The surface covered by the binder, a 116-residue nanobody, was a patch of helices and neighboring loops on a SUI1 domain-containing protein from Opisthokonta. All structures were computed, and every statement about binding was a prediction from a modeled interface rather than a measurement.

Target sequence, possibly one domain of the protein: MFPSNDVKEDQNILHVRICQQPSRRFLTVVEGIPEENCPMISETLKRKLACRGTHIKNKKTVEFSGDHSYNIKEMLQTLMPGYQIIIHGKK

Starting binder sequence: QVQLQESGGGLVQAGGSLRLSCVASGRISSNNTMVWFRQAPGKERKFVAAINIGGYNYAESVKGRFTISRDNAKNTVHLQMNSLKPEDTAVYYCHSVDIPTLKEYWGKGTQVTVSS

Structure prediction before any mutation:
Amino acid sequence: MFPSNDVKEDQNILHVRICQQPSRRFLTVVEGIPEENCPMISETLKRKLACRGTHIKNKKTVEFSGDHSYNIKEMLQTLMPGYQIIIHGKK
Amino acid sequence: QVQLQESGGGLVQAGGSLRLSCVASGRISSNNTMVWFRQAPGKERKFVAAINIGGYNYAESVKGRFTISRDNAKNTVHLQMNSLKPEDTAVYYCHSVDIPTLKEYWGKGTQVTVSS
């Protein structure tokens, strides 16, 4: 099977990465969000996750403080229907 | 506080076209995503198409045949369905998500039946 995604299916994928900072604190980074949706994702999820949320301008990316890998997928599926959510770097 | 009402379903021959409409009543955020889902008998509800401020996307099975569009002035979303196939037979549901509560709203559905 081809990768199940063509170029347009790549636009329908959100990548969630957990990054550990030098302070040993974590960030949850969500990539692939259409730029126009990033403010809504940032504002909605920072409230629901009770964390800091930052839209990284022009990168289709929102970052959230903490490791939210276990509870962010369902929220993203609700906010971005039709998108595949891939969780990377769970450690 | 959002109510969704679908219309435009019916019986059509394979190769035919139908245009579905979904009218939203109540307040809709400009950030809301409007979605069409469908559910065939005995199957799970499946994504068809969505439209929001960032653009639109389609399930692979309907690309090139279905077109989603939105009339913000009338709080209406349309699904133009061309080149219909028997496997498109389903109840089609309109769906919206309230921001920031993440509360979901579903219409009651409209039946589309495609005969061979």
């Amino acid at each position: 099977m081809f990768p199940s995604n063509d170029v347009k299916e790549d636009q329908n994928i959100l990548h969630v990465r957990i990054c550990q900072q030098p302070s040993r604190r974590f960030l949850t980074v969500v990539e692939g969000i259409p730029e126009e949706n990033c403010p809504m994702i940032s504002e909605t999820l920072k409230r629901k996750l009770a964390c800091r949320g930052t839209h990284i301008k022009n990168k289709k990316t929102v970052e959230f403080s903490g490791d939210h890998s276990y509870n962010i997928k369902e929220m993203l599926q609700t906010l971005m229907p039709g998108y595949q959510i891939i969780i990377h770097g769970k450690k | 506080q959002v109510q969704l009402q679908e219309s435009g379903g019916g019986l059509v021959q394979a190769g035919g076209s139908l245009r579905l409409s979904c009218v939203a009543s109540g307040r809709i955020s400009s950030n809301n995503t409007m979605v069409w889902f469908r559910q065939a008998p005995g199957k799970e509800r499946k994504f068809v198409a969505a439209i929001n401020i960032g653009g639109y996307n389609y399930a692979e099975s309907v690309k090139g045949r279905f077109t989603i569009s939105r009339d913000n002035a009338k709080n209406t979303v349309h699904l133009q369905m061309n080149s219909l196939k028997p496997e498109d037979t389903a109840v089609y549901y309109c769906h919206s998500v309230d921001i920031p509560t993440l509360k979901e709203y579903w219409g009651k559905g409209t039946q589309v039946t495609v005969s061979s």

Residues were numbered sequentially along each chain, not by an antibody scheme. Initially, the binder's CDR3 lay against target helix residues M40, T44, R47, K48, T78 and L79. Binder T33, V35 and F47 gathered around target loop residue P81, while CDR2 reached target E36 and N12. Each candidate was made from, and compared with, the best design so far, termed the reference.

Relative to the reference, a candidate with N to F at position 52 and V to I at position 97 was predicted to bind worse. Binder N52 (CDR2) had grazed target N37, and binder V97 (CDR3) had rested on target T78. Both substitutions added bulk, but no reliable pose emerged to show whether either caused crowding.

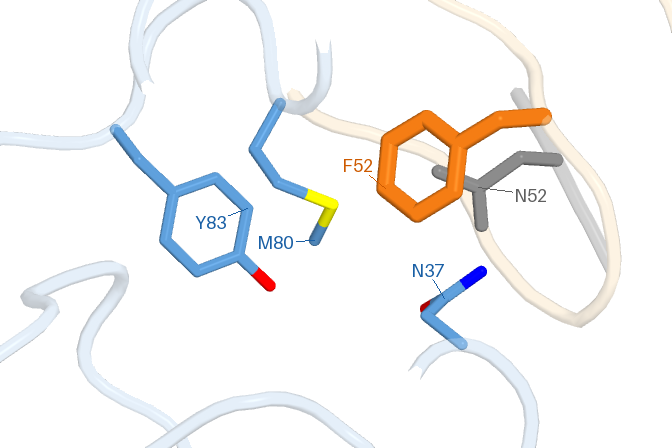
N to F at position 52 is shown with the old side chain gray, the new one orange, and target N37, M80 and Y83 blue. In every panel, a dashed line is a polar contact in that particular model; the discussion ignores those that don't recur across predictions.

With N to A at position 57 and T to L at position 101, predicted affinity was far lower. Binder N57 (CDR2) had lain against target N12, and binder T101 (CDR3) had made a backbone hydrogen bond to target K48. Both substitutions removed polar groups near polar partners, a possible cost, although the new pose was uncertain.

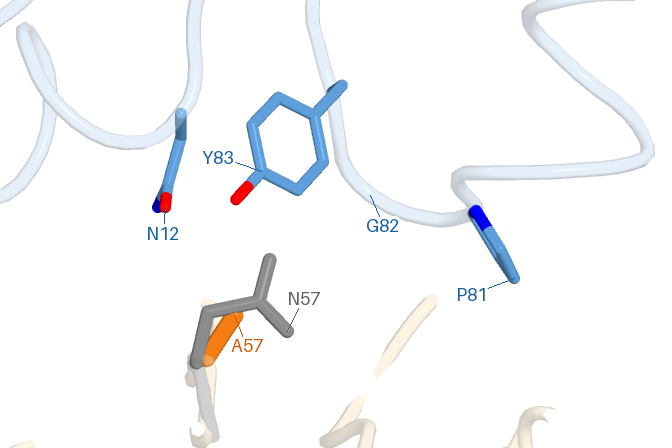
N to A at position 57, overlaid on the earlier pose near target N12, P81 and G82.

Carrying N to M at position 31 and I to L at position 53, the binder was expected to roughly match the reference. Position 31 (CDR1) lost its faint contact with target M40, while position 53 (CDR2) went from packing against target E36 to brushing E36 and N37. These contacts apparently tolerated some loosening.

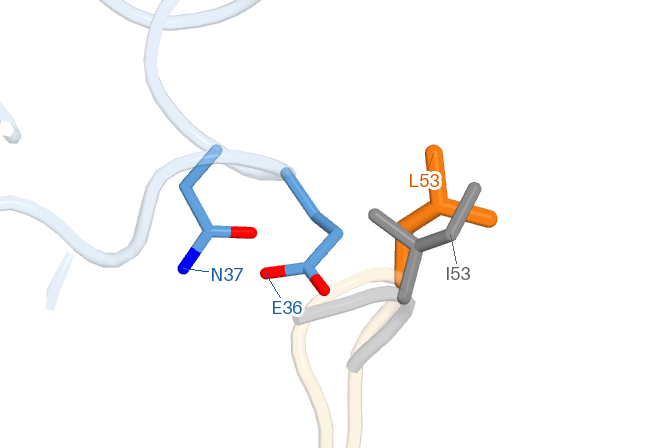
I to L at position 53, beside target E36 and N37.

For I to L at position 53 with I to F at position 99, computed binding was far lower. Binder I53 had contacted target E36, and binder I99 (CDR3) target M40; the candidate could not be placed reliably. Since L53 had just been tolerated, an oversized ring at 99 was a plausible cause, though it was not tested alone.

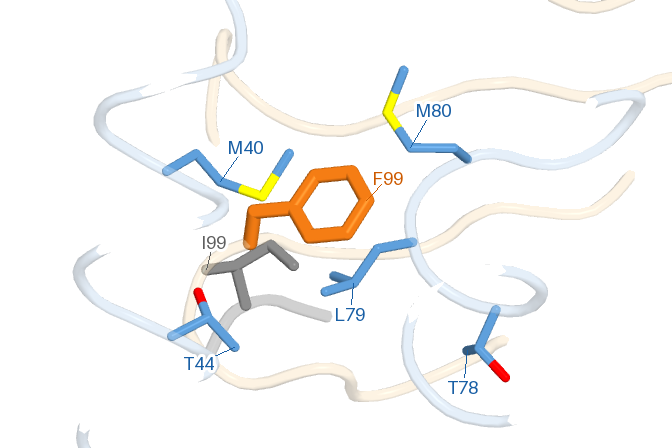
I to F at position 99, overlaid on the earlier pose near target M40, T44 and L79.

Compared with the reference, A to M at position 50 with N to K at position 57 gave about the same predicted binding. In CDR2, M50 packed against target M80 and P81, where alanine had only skimmed P81, and binder K57 kept target N12 while adding G82. Binder T33 lost target P81, perhaps offsetting these gains.

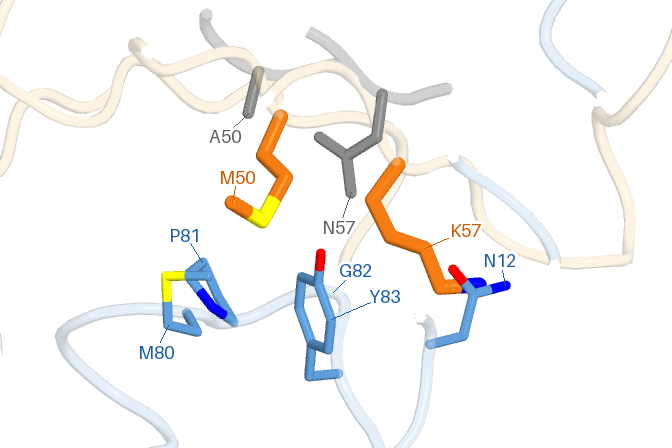
N to K at position 57 and A to M at position 50, with target N12, M80, P81 and G82.

The candidate with T to N at position 33 and G to L at position 54 had lower predicted affinity. Binder T33 (CDR1) had rested on target P81, and binder G54 (CDR2) had skirted target P34, E36 and N37. No dependable pose resulted; leucine may have lacked room, or asparagine may have suited the proline ring poorly.

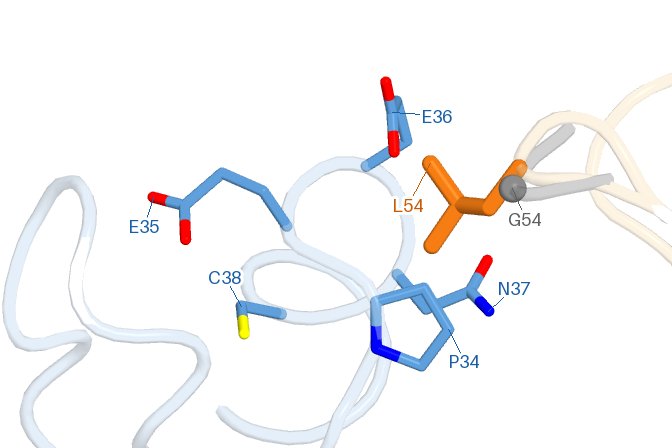
G to L at position 54, overlaid on the earlier pose near target P34, E36 and N37.

Carrying N to D at position 52 and G to S at position 54, the binder formed a far weaker modeled interaction. Both original residues had lightly touched target N37, and the new arrangement was unresolved. A negative charge near target E36, or the loss of glycine's backbone freedom, could have been responsible.

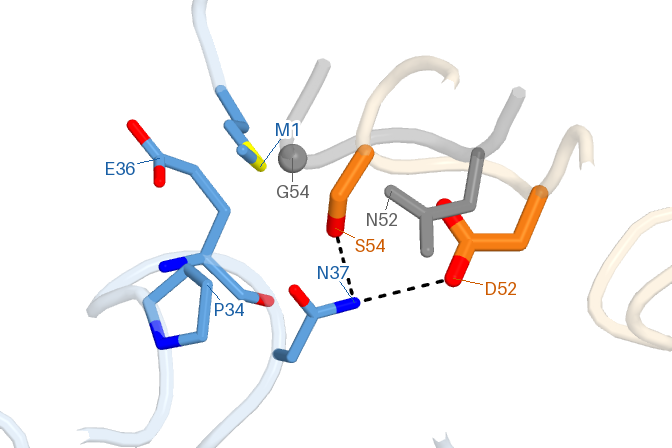
G to S at position 54 and N to D at position 52, with target P34, E36 and N37.

For N to G at position 52 with I to N at position 99, predicted binding fell sharply. The substitutions removed the side chain beside target N37 and put a polar amide where isoleucine had met target M40. With no trustworthy pose, a looser CDR2 and lost hydrophobic packing both remained possible explanations.

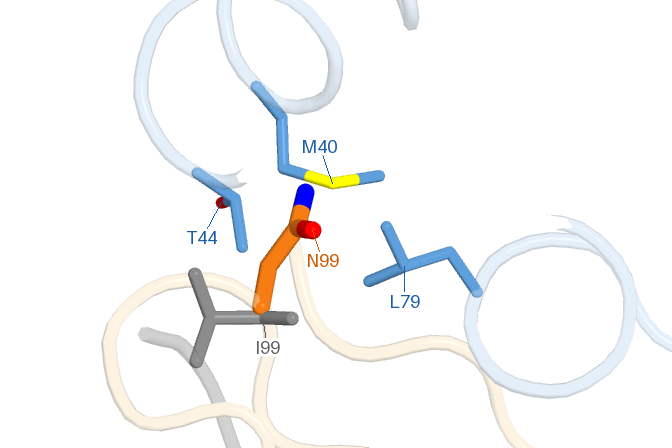
I to N at position 99, overlaid on the earlier pose near target M40, T44 and L79.

Relative to the reference, a candidate with T to D at position 33 and P to M at position 100 was predicted to bind far worse. Binder T33 had contacted target P81, and binder P100 (CDR3) target R47. Charge beside a nonpolar ring or altered loop geometry may have hurt, but the pose was too uncertain to tell.

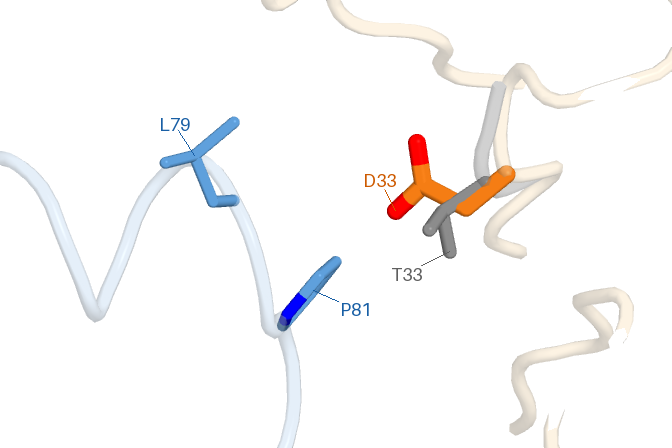
T to D at position 33, overlaid on the earlier pose near target L79 and P81.

With N to W at position 31 and V to K at position 35, computed affinity was far lower. In CDR1, N31 had grazed target M40 and V35 had pressed against target P81. No convincing pose was found, possibly because tryptophan was too large or lysine was costly to bury.

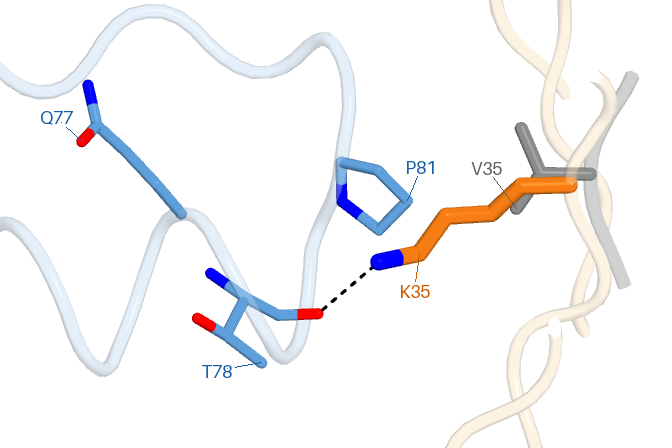
V to K at position 35, with target Q77, T78 and P81.

Carrying N to T at position 31 and P to F at position 100, the binder formed a modeled interaction about as strong as the reference's. Binder T31 lost the marginal contact with target M40, and binder F100 only brushed target R47, where proline had packed. Proline therefore seemed dispensable.

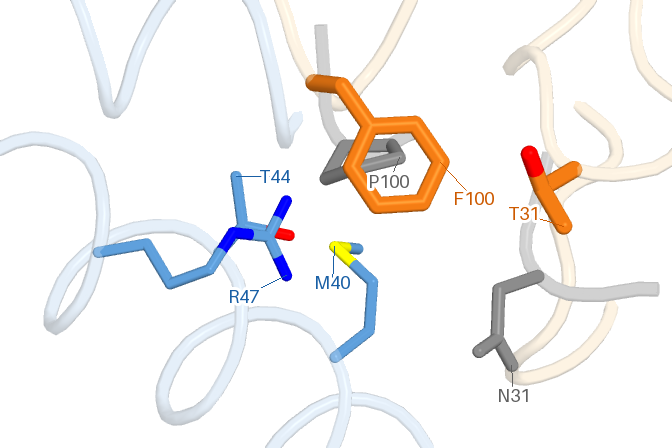
P to F at position 100 and N to T at position 31, with target M40, T44 and R47.

For I to L at position 99 with E to Q at position 104, predicted binding was far higher. Binder L99 kept target M40 and also reached L79, while binder P100 gained packing against target T44. Binder Q104 (CDR3) touched target T78 more lightly than glutamate had. Leucine's branching, farther from the backbone, may have fitted between the helices better, and removing a charge may also have helped. The effects were not separated, and both substitutions entered the new reference.

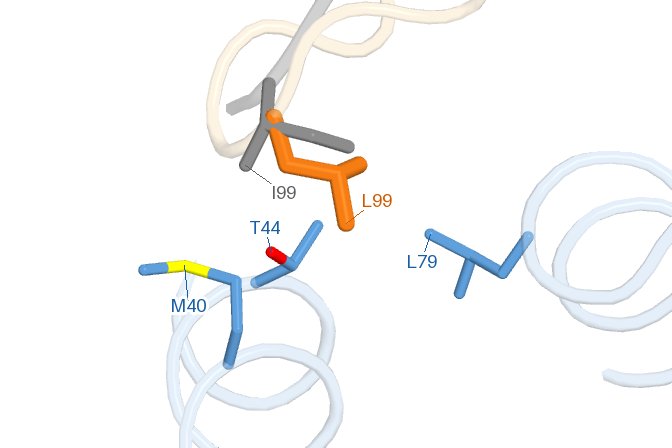
I to L at position 99, with target M40, T44 and L79.

Against this reference, A to S at position 50 with I to V at position 53 gave similar predicted binding. Binder S50 loosened alanine's packing against target P81, binder V53 retained target E36, and binder P100 gained target E43. These modest changes apparently balanced, and neither substitution was kept.

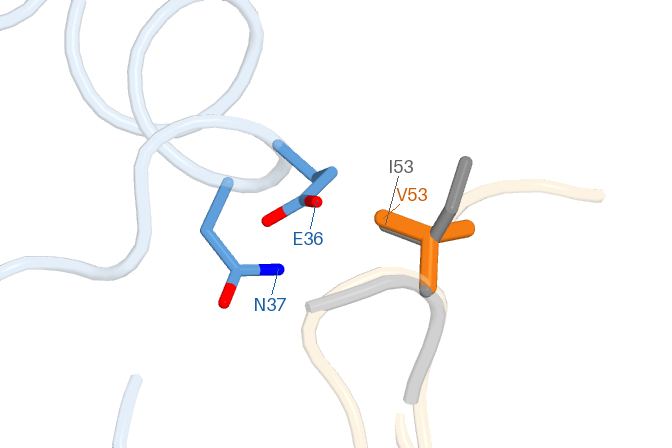
I to V at position 53, beside target E36 and N37.

The candidate with P to L at position 100 and L to A at position 102 had higher predicted affinity. Proline had packed against target M40 and T44; binder L100 kept M40 and made backbone hydrogen bonds to target T44 and R47. The smaller binder A102 retained target K48 but released T44 and L79. Binder L99 gained a backbone hydrogen bond to target T44 and binder V97 reached target L79, although binder T33 and N57 lost contacts with target P81. Freeing the backbone from proline and trimming a neighbor may together have let CDR3 settle against the helix. Both substitutions were carried forward.

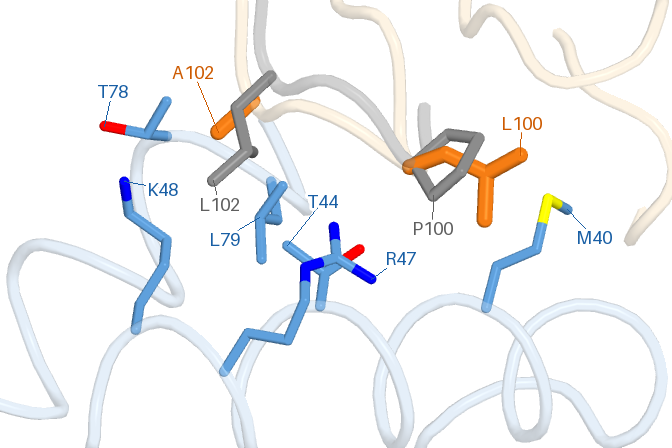
P to L at position 100 and L to A at position 102, with target M40, T44, R47 and K48.

Carrying N to M at position 31 and G to V at position 54, the binder formed a far weaker computed interaction. Binder N31 had by then packed against target M40, with binder G54 still skirting target P34, E36 and N37. The pose was unreliable, but earlier tolerance of M31 suggested, without proving, that replacing glycine was costly.

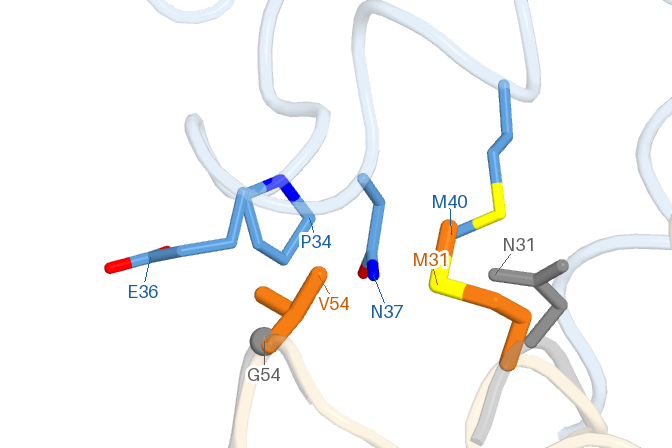
G to V at position 54 and N to M at position 31, overlaid on the earlier pose near target E36, N37 and M40.

For N to K at position 31 with D to G at position 98, predicted binding was far lower. Position 31 still packed against target M40, and position 98 (CDR3) still grazed target L79, so the contacts did not explain the loss.

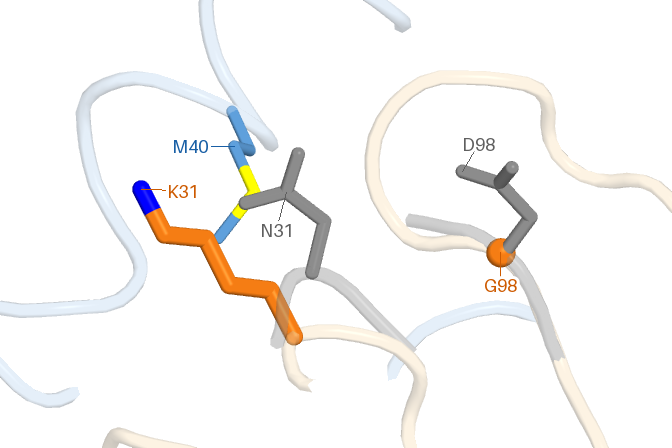
N to K at position 31 and D to G at position 98 near target M40, with the old binder overlaid on the new pose.

Relative to the reference, a candidate with G to V at position 54 and L to P at position 99 was expected to bind far worse. Binder G54 had bordered target N37, while binder L99 had bridged target M40 and L79 and hydrogen-bonded to T44. No credible pose remained. Proline lacks leucine's reach and backbone NH, and either substitution could have distorted its loop.

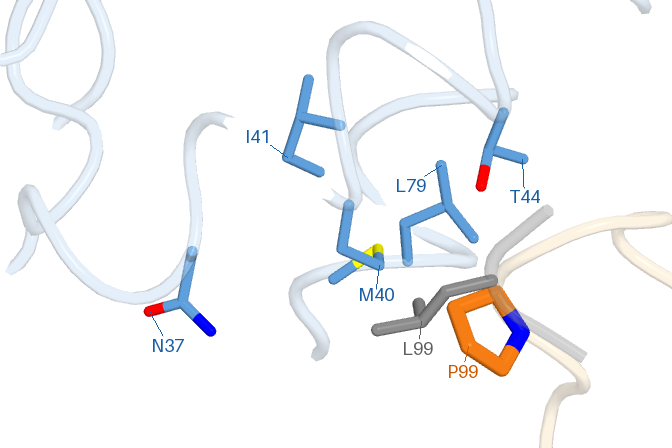
L to P at position 99, with target M40, I41, T44 and L79.

With T to D at position 33 and L to R at position 99, modeled affinity was far lower. Binder T33 had lightly touched target L79, against which binder L99 also packed. The candidate's placement was uncertain, but both substitutions brought charge toward a hydrophobic patch, probably a poor match.

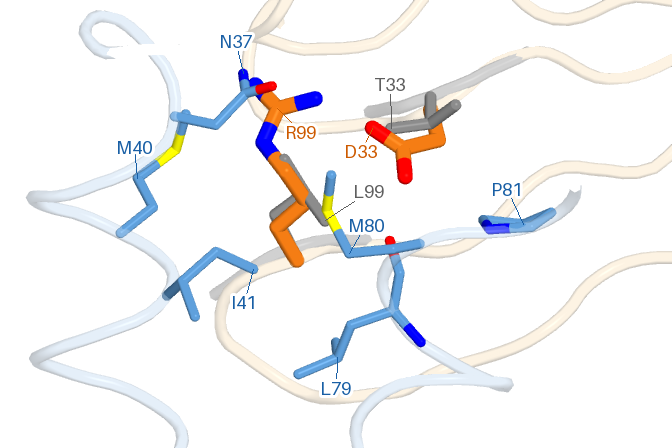
L to R at position 99 and T to D at position 33, overlaid on the earlier pose near target M40, L79 and P81.

Carrying N to A at position 31 and D to N at position 98, the binder formed a stronger predicted interaction. Binder A31 merely brushed target M40, where asparagine had packed, and position 98 still grazed target L79. The pose shifted, however: binder G54 gained a backbone hydrogen bond to target N37, binder L99 packed against that same residue, and binder V97 reached target P81. The benefit plausibly came from this repositioning, and both substitutions were kept.

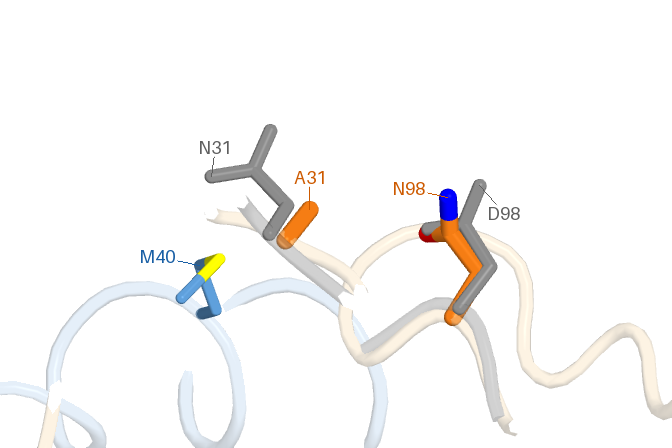
N to A at position 31 and D to N at position 98 near target M40, with the old binder overlaid on the new pose.

That candidate was the best overall, differing from the start by A31, N98, L99, L100, A102 and Q104. Its interface was modeled with confidence, and its predicted binding was far better than that of the starting design.

Final binder sequence: QVQLQESGGGLVQAGGSLRLSCVASGRISSANTMVWFRQAPGKERKFVAAINIGGYNYAESVKGRFTISRDNAKNTVHLQMNSLKPEDTAVYYCHSVNLLTAKQYWGKGTQVTVSS

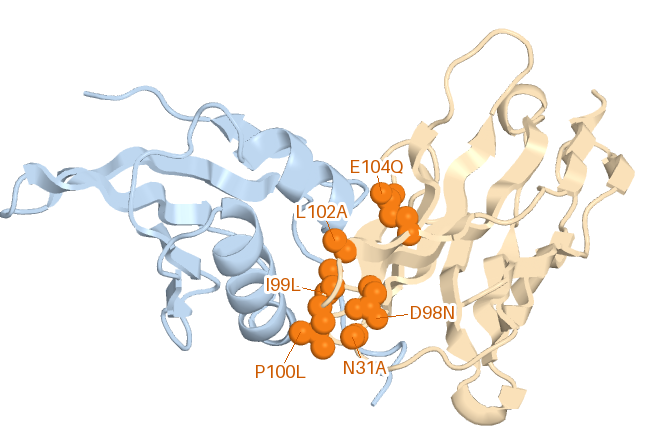
The whole final complex is shown with the target pale blue, the binder pale orange, and side chains differing from the start as orange spheres.

Overall, the predictions favored an aliphatic CDR3 lying close against the target helices. Binder L99 spanned target N37, M40 and L79, binder L100 covered M40, and backbone hydrogen bonds tied this segment to target T44 and R47. Small residues at binder positions 31 and 102 and neutral amides at 98 and 104 were favored as parts of paired substitutions. Nonpolar binder V35, F47 and V97 surrounded target P81. In CDR2, the predictions favored keeping N52 and G54, which hydrogen-bonded to target N37, and an aliphatic residue at 53, where leucine and valine were tolerated. Asparagine or lysine at binder position 57 maintained contact with target N12.

The predictions disfavored candidates that replaced binder N52 or G54, placed charge at 33 or 35, or put an aromatic, polar, charged or proline residue at 99, as well as those pairing K31 with G98 or A57 with L101. Because substitutions always came in pairs, these preferences for individual positions remained inferences.